Sequence Changes in a Nanobody Against a Bacterial tRNA Methyltransferase

A lysine on a loop gives this site its most distinctive feature, a positive charge that a binder can answer with an acid. Around it the target also offers phenylalanines, a tyrosine and valines, which call for greasy side chains instead. The target is tRNA (guanine(46)-N(7))-methyltransferase from Pseudoramibacter alactolyticus, an enzyme that methylates a guanine in tRNA; the sequence shown may be one domain of it. The binder is a nanobody, a single antibody domain that reaches its target mainly through three loops, CDR1, CDR2 and CDR3. Every structure and every binding outcome described here is computed, and none has been measured in an experiment.

Target sequence: MHIRPKPWARPELEASPIFVPRPWEEKNHWRMRFAHPERPLFGEFGCGKGQFMAQMAAAHPKTNFIAVDMIDTMLGMARRKITIAQNTERPDNVLLTAWDVERIDHIFGPGEHFDGLFINFCNPWPKRQKHKKRLTHIRQLEKYKVFLAAQAVIHFKTDDDGLFEDSLGYFAAAGFAIADIRRDLTAAPIEDYAVTEHEAMFSARSIPIKYVRAVLKK
Starting nanobody: QVQLVESGGGLVQAGGSLRLSCAASGYTDDIFAMGWFRQAPGKEREGVAAMSLLLSVPLYADSVKGRFTISRDKGKNTVYLQMDSLKPEDTATYYCAATTEGLRENRNYHWGQGTQVTVSS

Modelled complex:
């Protein structure tokens, strides 16, 4: 989770055309930063080192992605992976920004109309007094609904049983319909999800990866 | 210019099944989602089922959940609608639709010509 800060990360991010240094200035106008604003828009909240985003953005060149993480070193690695995967310093379908997802409503508003979100292996915050910090907690989901399109889909993947089971309740309470549950993604894989299945290398320790698809009812 | 060709409509008894197909051709690289709408005489066209081609995500109208299944042909821009436990109120012209836009309210659809489904009691 926590990694040592790398001094190269922020300078490389600031020099990159896909990094958004002041995300609050883009609120309600993020789509205009893409060459094709009309394309479907997806977010990854807590993108980590960018292995998932790099693969998804390369596999889906006609889809726009915004990846968010609060740690500069993570985003710096993500930028490198994305540019390598697409063989260009200027991918036209992905943006990166540094922000605390707990305050996500400060940078995204009703004008965004996200078609979906990916939340992969977020912090489980196992102590009850910290559950409100979970990216899937009801109070966070209510913030996301402001910038989600009707029938938008949240794709949630975790290796933590407690977080997963609690999150099913959070989705339902916030007005999402549970559309697909897989408690062992390796045993019941999703077709075309293979781009993201390499993260299941964590399952070399026999920890099943849980997945749920939650559809906003609006 | 995208062309959508439906097939599989027909007459069936209540409780029966039909399978519709829709093949997209032409400039299909930008298709984000495909799906089915239906319109009975004198009624508004209503959404039935849709599939996002990103991770093959299905969506259904409440009236057809558990009875209808949307699917796609891997590697082709073809979607299918398996309609089971058909009821007389499912009688309508079924239209295939495709969009290159996201899930915004004012989507621009490309439409097929429609195929008739008639469910007799």
């Amino acid at each position: 989770m926590h990694i040592r800060p790398k001094p190269w990360a922020r300078p490389e991010l600031e020099a990159s055309p896909i990094f958004v240094p002041r995300p609050w200035e883009e609120k309600n106008h993020w789509r205009m930063r893409f060459a094709h604003p009309e394309r479907p828009l997806f977010g990854e909240f807590g993108c980590g080192k960018g292995q998932f985003m790099a693969q998804m953005a390369a596999a889906h060149p006609k889809t726009n992605f915004i990846a968010v993480d609060m740690i500069d070193t993570m985003l710096g690695m993500a930028r490198r992976k994305i540019t390598i995967a697409q063989n260009t310093e200027r991918p036209d379908n992905v943006l990166l920004t540094a922000w605390d997802v707990e305050r996500i409503d400060h940078i995204f508003g009703p004008g965004e109309h996200f078609d979906g979100l990916f939340i992969n292996f977020c912090n489980p915050w196992p102590k009850r007094q910290k559950h409100k910090k979970r990216l899937t907690h009801i109070r966070q989901l209510e913030k996301y609904k402001v910038f989600l399109a009707a029938q938008a889909v949240i794709h949630f993947k975790t290796d933590d049983d407690g977080l997963f089971e609690d999150s099913l309740g959070y989705f339902a309470a916030a007005g999402f319909a549970i559309a697909d549950i897989r408690r062992d993604l390796t045993a019941a894989p999703i077709e075309d999800y293979a781009v993201t299945e390499h993260e299941a290398m964590f399952s070399a320790r026999s920890i099943p990866i849980k997945y749920v698809r939650a559809v906003l009812k609006k | 210019q995208v062309q959508l060709v439906e097939s599989g409509g027909g007459l069936v008894q209540a409780g029966g099944s039909l399978r519709l197909s829709c093949a997209a051709s032409g400039y299909t690289d930008d298709i984000f989602a495909m799906g089915w709408f239906r319109q009975a005489p004198g009624k508004e066209r209503e959404g039935v089922a849709a599939m996002s081609l990103l991770l093959s995500v299905p969506l259904y109208a409440d009236s057809v959940k558990g009875r209808f299944t949307i699917s796609r042909d891997k590697g082709k821009n073809t979607v299918y609608l398996q309609m089971d436990s058909l009821k007389p109120e499912d009688t309508a012209t079924y239209y295939c639709a495709a969009t290159t836009e996201g899930l915004r309210e004012n989507r621009n659809y490309h439409w097929g010509q429609g195929t008739q489904v008639t469910v007799s009691s």

Residues are numbered sequentially along each chain, not by an antibody scheme. In the modelled starting complex, the binder's D30 in CDR1 forms a salt bridge with the target's K62, the lysine described above, and F32 lies against the target's P40 and F42. In CDR2, L54 meets F42, M56 and H60 of the target, L55 sits among F118, H155 and Y193, V57 rests on R213, and L59 covers V215. The framework residue K74 pairs with the target's E191. In CDR3, the backbone of L103 hydrogen-bonds to D115, while R104 touches H113 but also lies near R31, a like charge. This design is the first baseline, and a substitution is carried forward only when its step improves on the baseline.

Step one combines D29N, S56D, G102H and R104Q. In the baseline, D29 only brushes the target's K62, S56 has no steady contact, G102 lightly touches E38, P40 and D115, and R104 rests on H113 near R31. Together the four are predicted to diminish binding, and the baseline stands. The variant has no reliable modelled placement, so its new contacts are unknown. The loss cannot be assigned to one residue, though removing the negative charge of D29 near K62 may contribute.

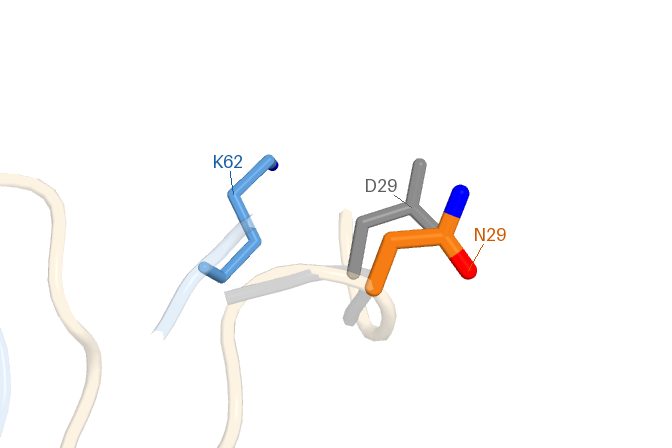
D29N laid onto the baseline pose, with the old side chain in gray, the new one in orange and the target's K62 in blue. Each close-up shows one of several predicted models, with close polar atoms joined by dashes; the text follows the consensus of the predictions, so the two can differ.

Step two pairs F32G in CDR1 with R104W in CDR3. F32 covers the target's P40 and F42, and R104 touches H113. The pair is predicted to diminish binding, so the baseline is unchanged. No trustworthy pose shows what replaces the old contacts. Glycine has no side chain to cover F42, which is a plausible part of the cost, but the tryptophan is not tested separately.

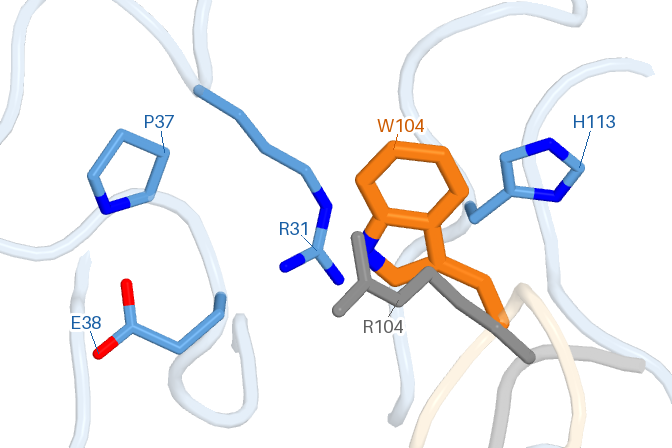
R104W laid onto the baseline pose, with the target's R31, P37, E38 and H113.

Step three changes two neighbors in CDR2, L54I and L55F. L54 contacts the target's F42, M56 and H60; L55 contacts F118, H155 and Y193. Both replacements stay hydrophobic, yet the model expects them to diminish binding, and neither is kept. The position of the altered loop is uncertain. One possible reason is size, since phenylalanine is bulkier than the leucine it replaces at 55.

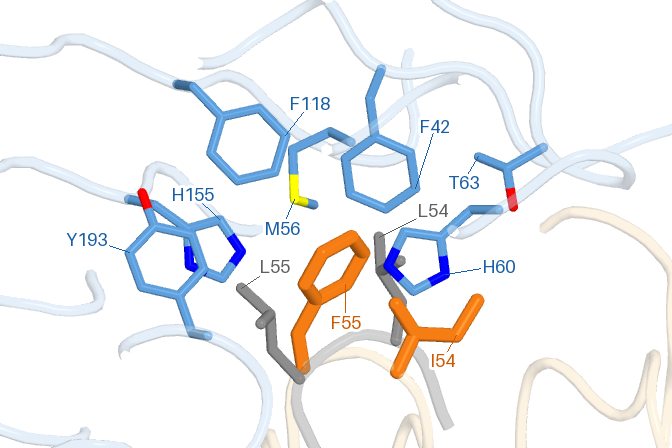
L54I and L55F, with the target's F42, M56, H60, T63, F118, H155 and Y193.

Step four brings in D30E, F32I, T100W and E101T. D30 holds the salt bridge to the target's K62, F32 lies on P40 and F42, T100 grazes P40, and E101 lightly touches E38 and P40. The set is predicted to diminish binding, and the baseline carries on. With no dependable pose, the fate of the salt bridge is unknown. Glutamate keeps the charge of D30, whereas isoleucine gives up the aromatic ring of F32, so the latter may matter more.

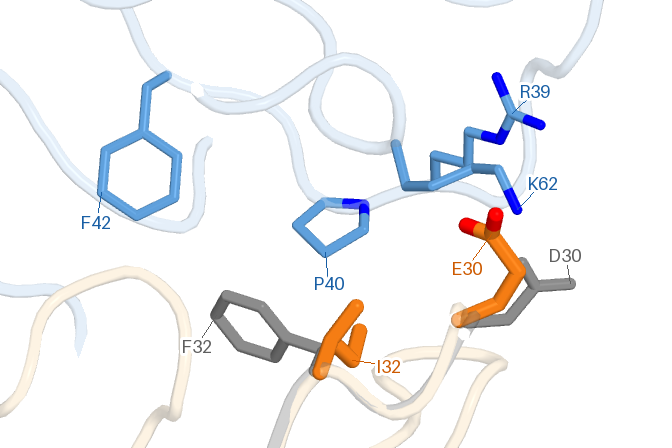
D30E and F32I laid onto the baseline pose, with the target's R39, P40, F42 and K62.

Step five places polar groups in CDR2 through L55S and L59E. L55 sits against the target's F118, H155 and Y193, and L59 against V215. Binding is again predicted to diminish, leaving the baseline as it is. The new contacts cannot be read with confidence, but a small polar serine and a charged glutamate are both poor substitutes for leucine beside hydrophobic residues.

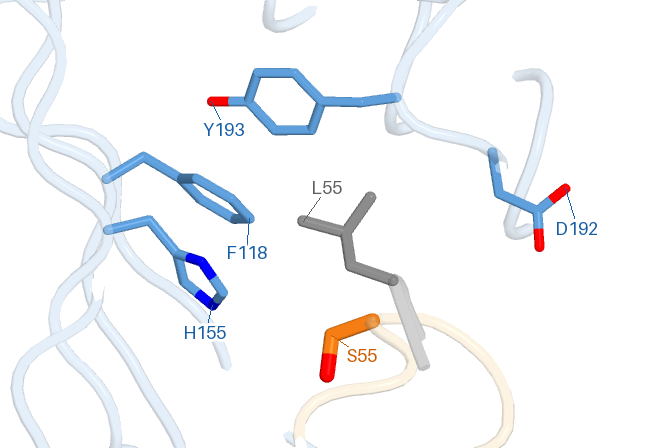
L55S laid onto the baseline pose, with the target's F118, H155, D192 and Y193.

Step six returns to the same CDR2 position with L55Q and adds G102S in CDR3. L55 has the contacts just described, while G102 lightly touches the target's E38, P40 and D115. The two are predicted to diminish binding, and both are dropped. The variant's placement is unclear. Glutamine is closer to leucine in size than serine is, but its polar end probably suits F118 badly.

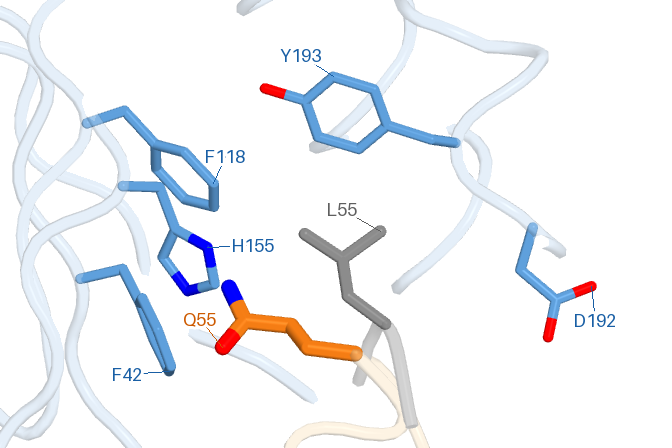
L55Q laid onto the baseline pose, with the target's F42, F118, H155, D192 and Y193.

Step seven spreads four substitutions over two loops: D29F, A33P, E101G and L103F. D29 brushes the target's K62, A33 has no steady contact, E101 lightly touches E38 and P40, and the backbone of L103 hydrogen-bonds to D115. The combination is predicted to diminish binding, so the baseline remains. Its contacts are unresolved. Proline restricts the backbone and may disturb CDR1, but nothing here separates that effect from the other three.

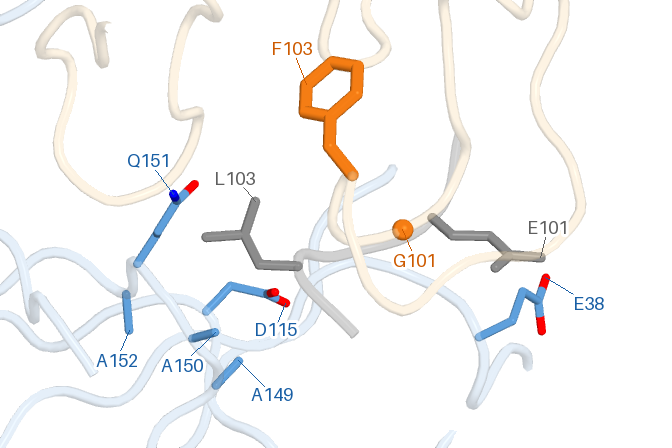
E101G and L103F laid onto the baseline pose, with the target's E38, D115, A149, A150, Q151 and A152.

Step eight trims two hydrophobic residues with F32I and L59V. F32 covers the target's P40 and F42, and L59 lies on V215. This milder pair, too, is predicted to diminish binding, and the baseline is retained. The model gives no firm view of the new interface. Both replacements are smaller, which may leave the target's hydrophobic surface less well covered.

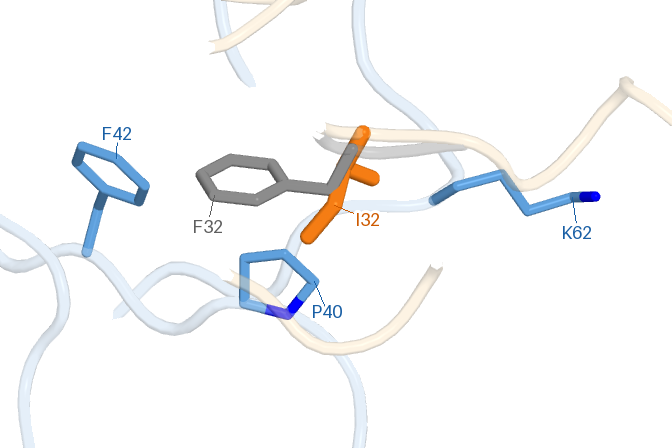
F32I laid onto the baseline pose, with the target's P40, F42 and K62.

Step nine joins D29E to F32M, both in CDR1. D29 grazes the target's K62, and F32 contacts P40 and F42. The model predicts that the pair will diminish binding, and the baseline does not move. Where the new side chains settle is uncertain. Since glutamate preserves the charge at 29, the loss of the aromatic ring at 32 is the more likely cause, though it is not isolated.

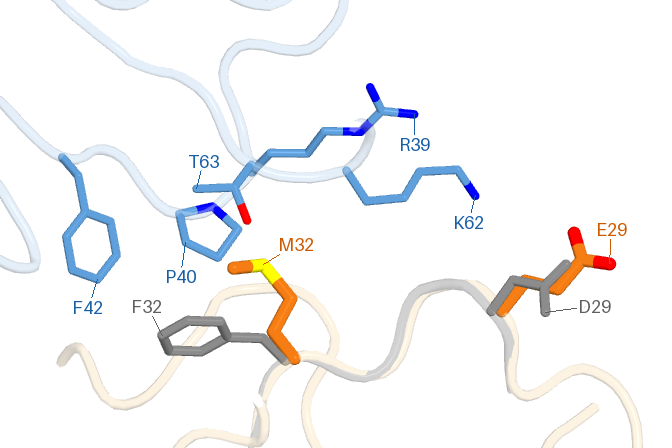
D29E and F32M laid onto the baseline pose, with the target's R39, P40, F42, K62 and T63.

Step ten combines L55F with V57T in CDR2. L55 meets the target's F118, H155 and Y193, and V57 rests on R213. Together they are predicted to diminish binding, so neither enters the baseline. No clear set of new contacts emerges. The bulk of phenylalanine at 55 may again be hard to accommodate, but the pair leaves the effect of threonine at 57 open.

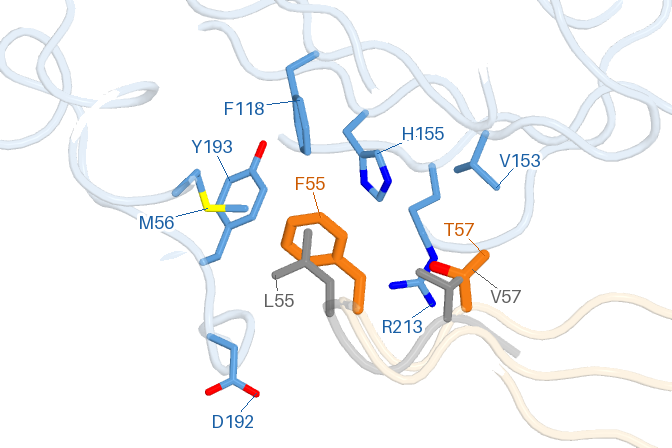
L55F and V57T, with the target's M56, F118, V153, H155, D192, Y193 and R213.

Step eleven makes L53Y in CDR2 and N108K in CDR3, two positions without a steady target contact. The pair is predicted to boost binding and becomes the new baseline. Neither Y53 nor K108 gains a steady contact of its own. Instead, the neighboring L54 now reaches the target's T63, and L103 reaches A149. These small gains may reflect an indirect shift of the loops, but the contacts do not really explain the result.

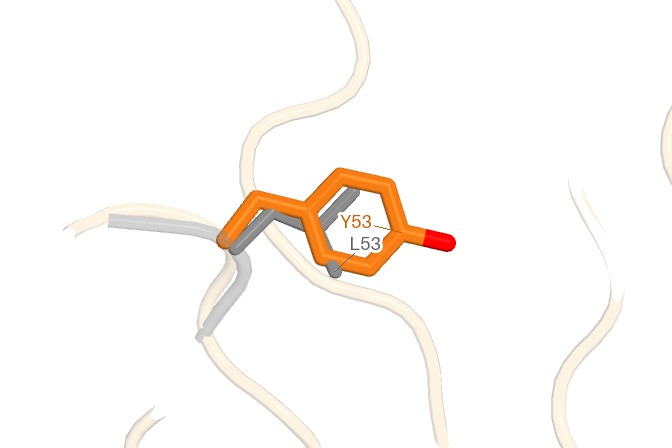
L53Y, with no target residue close enough to be drawn.

Step twelve, built on that design, introduces P58A and E105P. P58 just grazes the target's R213, and E105 has no steady contact. This pair is also predicted to boost binding, and it is carried forward. A58 still only grazes R213, while P105 now lies on H113. Elsewhere, the backbone of L55 gains a hydrogen bond to R213, and R104 meets E38 while sitting close to the like-charged R31. The new contact of P105 is a likely contributor, though P58A is not ruled out.

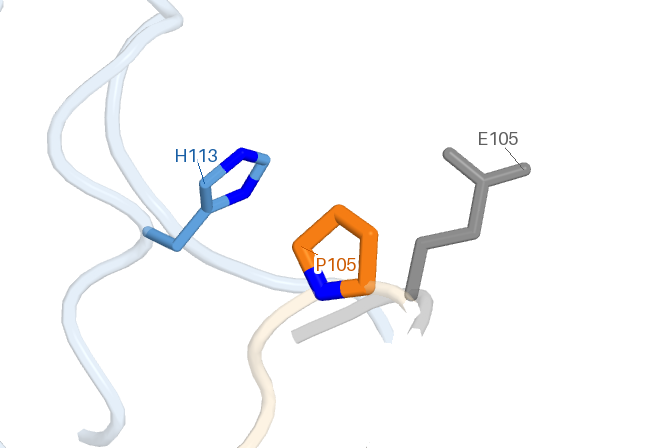
E105P, with the target's H113.

Step thirteen alters adjacent CDR3 residues with G102L and L103V. In the updated baseline, G102 shares a backbone-to-backbone hydrogen bond with the target's E38, and L103 contacts D115 and A149 while its backbone hydrogen-bonds to D115. The pair is predicted to diminish binding sharply, and the baseline is kept. The variant's pose is not reliable. Leucine adds a side chain where glycine has none, and that extra bulk may disturb this close backbone contact.

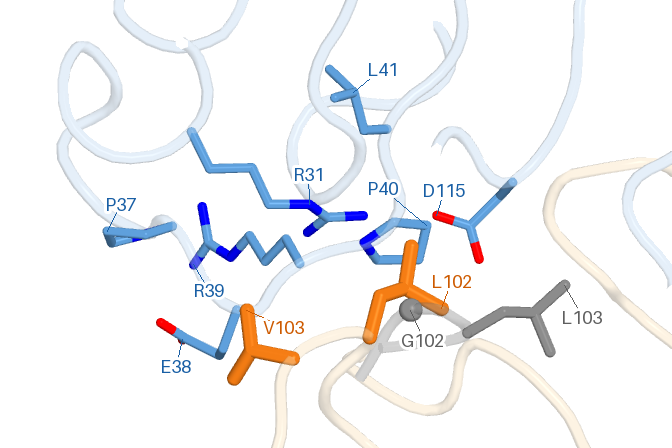
G102L and L103V laid onto the baseline pose, with the target's R31, P37, E38, R39, P40, L41 and D115.

Step fourteen couples F32I with L103F. F32 still covers the target's P40 and F42, and L103 keeps its contacts with D115 and A149. A large drop in binding is predicted, and the baseline is left alone. The model cannot place the variant securely. Losing the ring at 32 and adding bulk at 103 could both contribute, and the step does not separate them.

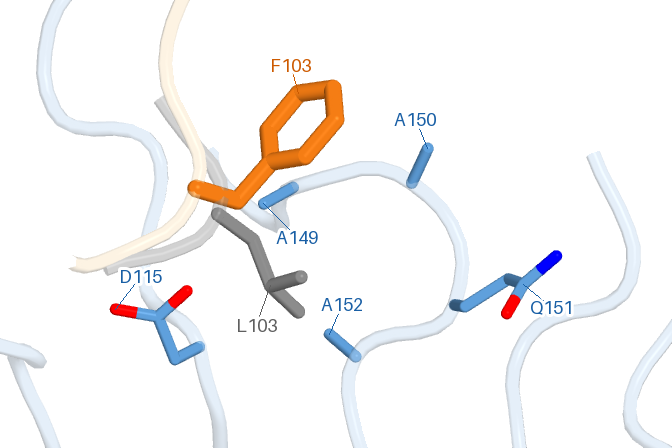
L103F, with the target's D115, A149, A150, Q151 and A152.

Step fifteen gathers S56G, E101G, L103F and N106D. S56 grazes the target's R213, E101 lies against E38, L103 holds its place by D115 and A149, and N106 has no steady contact. The group is predicted to diminish binding severely, and the baseline persists. Its new contacts remain unknown. The larger side chain at 103 may be at fault, but three other changes accompany it.

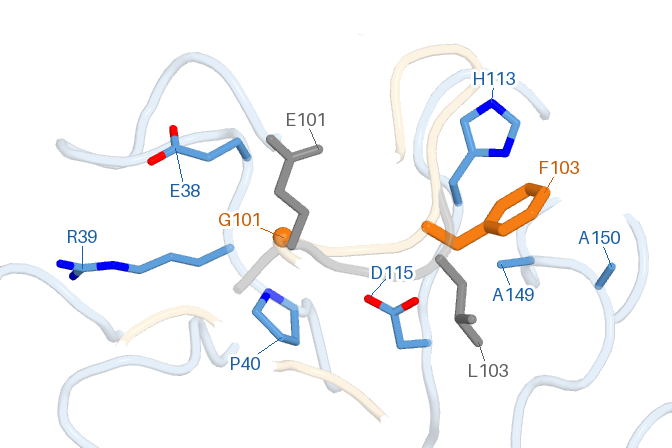
E101G and L103F, with the target's E38, R39, P40, H113, D115, A149 and A150.

Step sixteen makes S52L and V57T in CDR2 with N106D and R107A in CDR3. V57 rests on the target's R213; the other three have no steady contact. The set is predicted to boost binding and replaces the baseline. L52 now lightly touches V153, T57 contacts both V153 and R213, and R104 again rests on H113. Some contacts disappear: L54 leaves T63, G102 loses its backbone bond with E38, and L103 no longer lies against D115, though its backbone bond there remains. The added contact with V153 may outweigh these losses, but no single substitution can claim the gain.

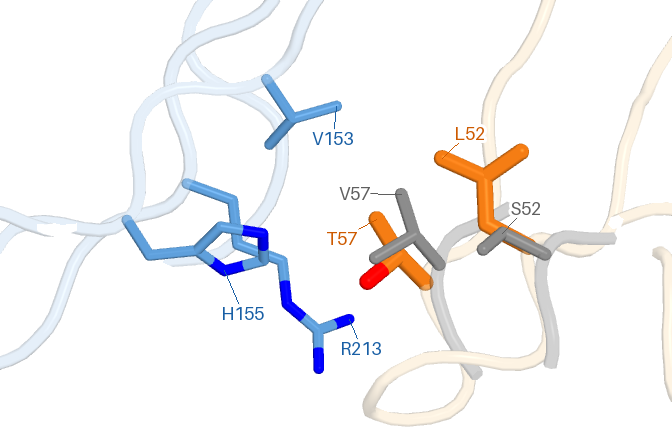
S52L and V57T, with the target's V153, H155 and R213.

This last design is the overall best, and it is predicted to bind far more strongly than the starting nanobody. It carries L53Y, N108K, P58A, E105P, S52L, V57T, N106D and R107A, and its modelled interface merits moderate confidence.

Final nanobody: QVQLVESGGGLVQAGGSLRLSCAASGYTDDIFAMGWFRQAPGKEREGVAAMLYLLSTALYADSVKGRFTISRDKGKNTVYLQMDSLKPEDTATYYCAATTEGLRPDAKYHWGQGTQVTVSS

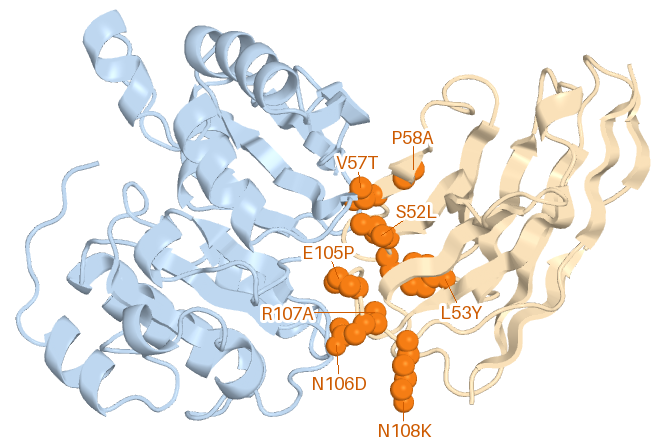
The whole final complex, with the target in pale blue, the binder in pale orange and the side chains that differ from the start as orange spheres.

The predictions favor a binder that sets hydrophobic side chains against the target's hydrophobic surface and places charges only where the target offers opposite ones. At position 32 they favor phenylalanine over P40 and F42: glycine, isoleucine and methionine all appear in weaker designs, though always with other changes. At 55 they favor leucine among F118, H155 and Y193, since phenylalanine, serine and glutamine all coincide with losses. Leucine also remains the choice at 54 and 59, on thinner evidence. Position 57 tolerates threonine in the final combination, where it contacts V153 and R213.

For charge, an acid at 30 suits K62, and a lysine at 74 suits E191 and D192; D62 of the binder also pairs with K217. Of these, only D30 is ever changed, and only within a group. In CDR3, the predictions favor keeping leucine at 103, whose backbone bonds to D115, and a small glycine at 102, while proline at 105 offers a useful surface to H113. R104 touches H113 despite its uneasy closeness to R31, yet neither glutamine nor tryptophan appears in an improved design. What to avoid, then, is polar or bulkier replacement of L55, loss of the ring at 32, and added bulk at 102 or 103, with the caution that most of these effects are seen only in combination.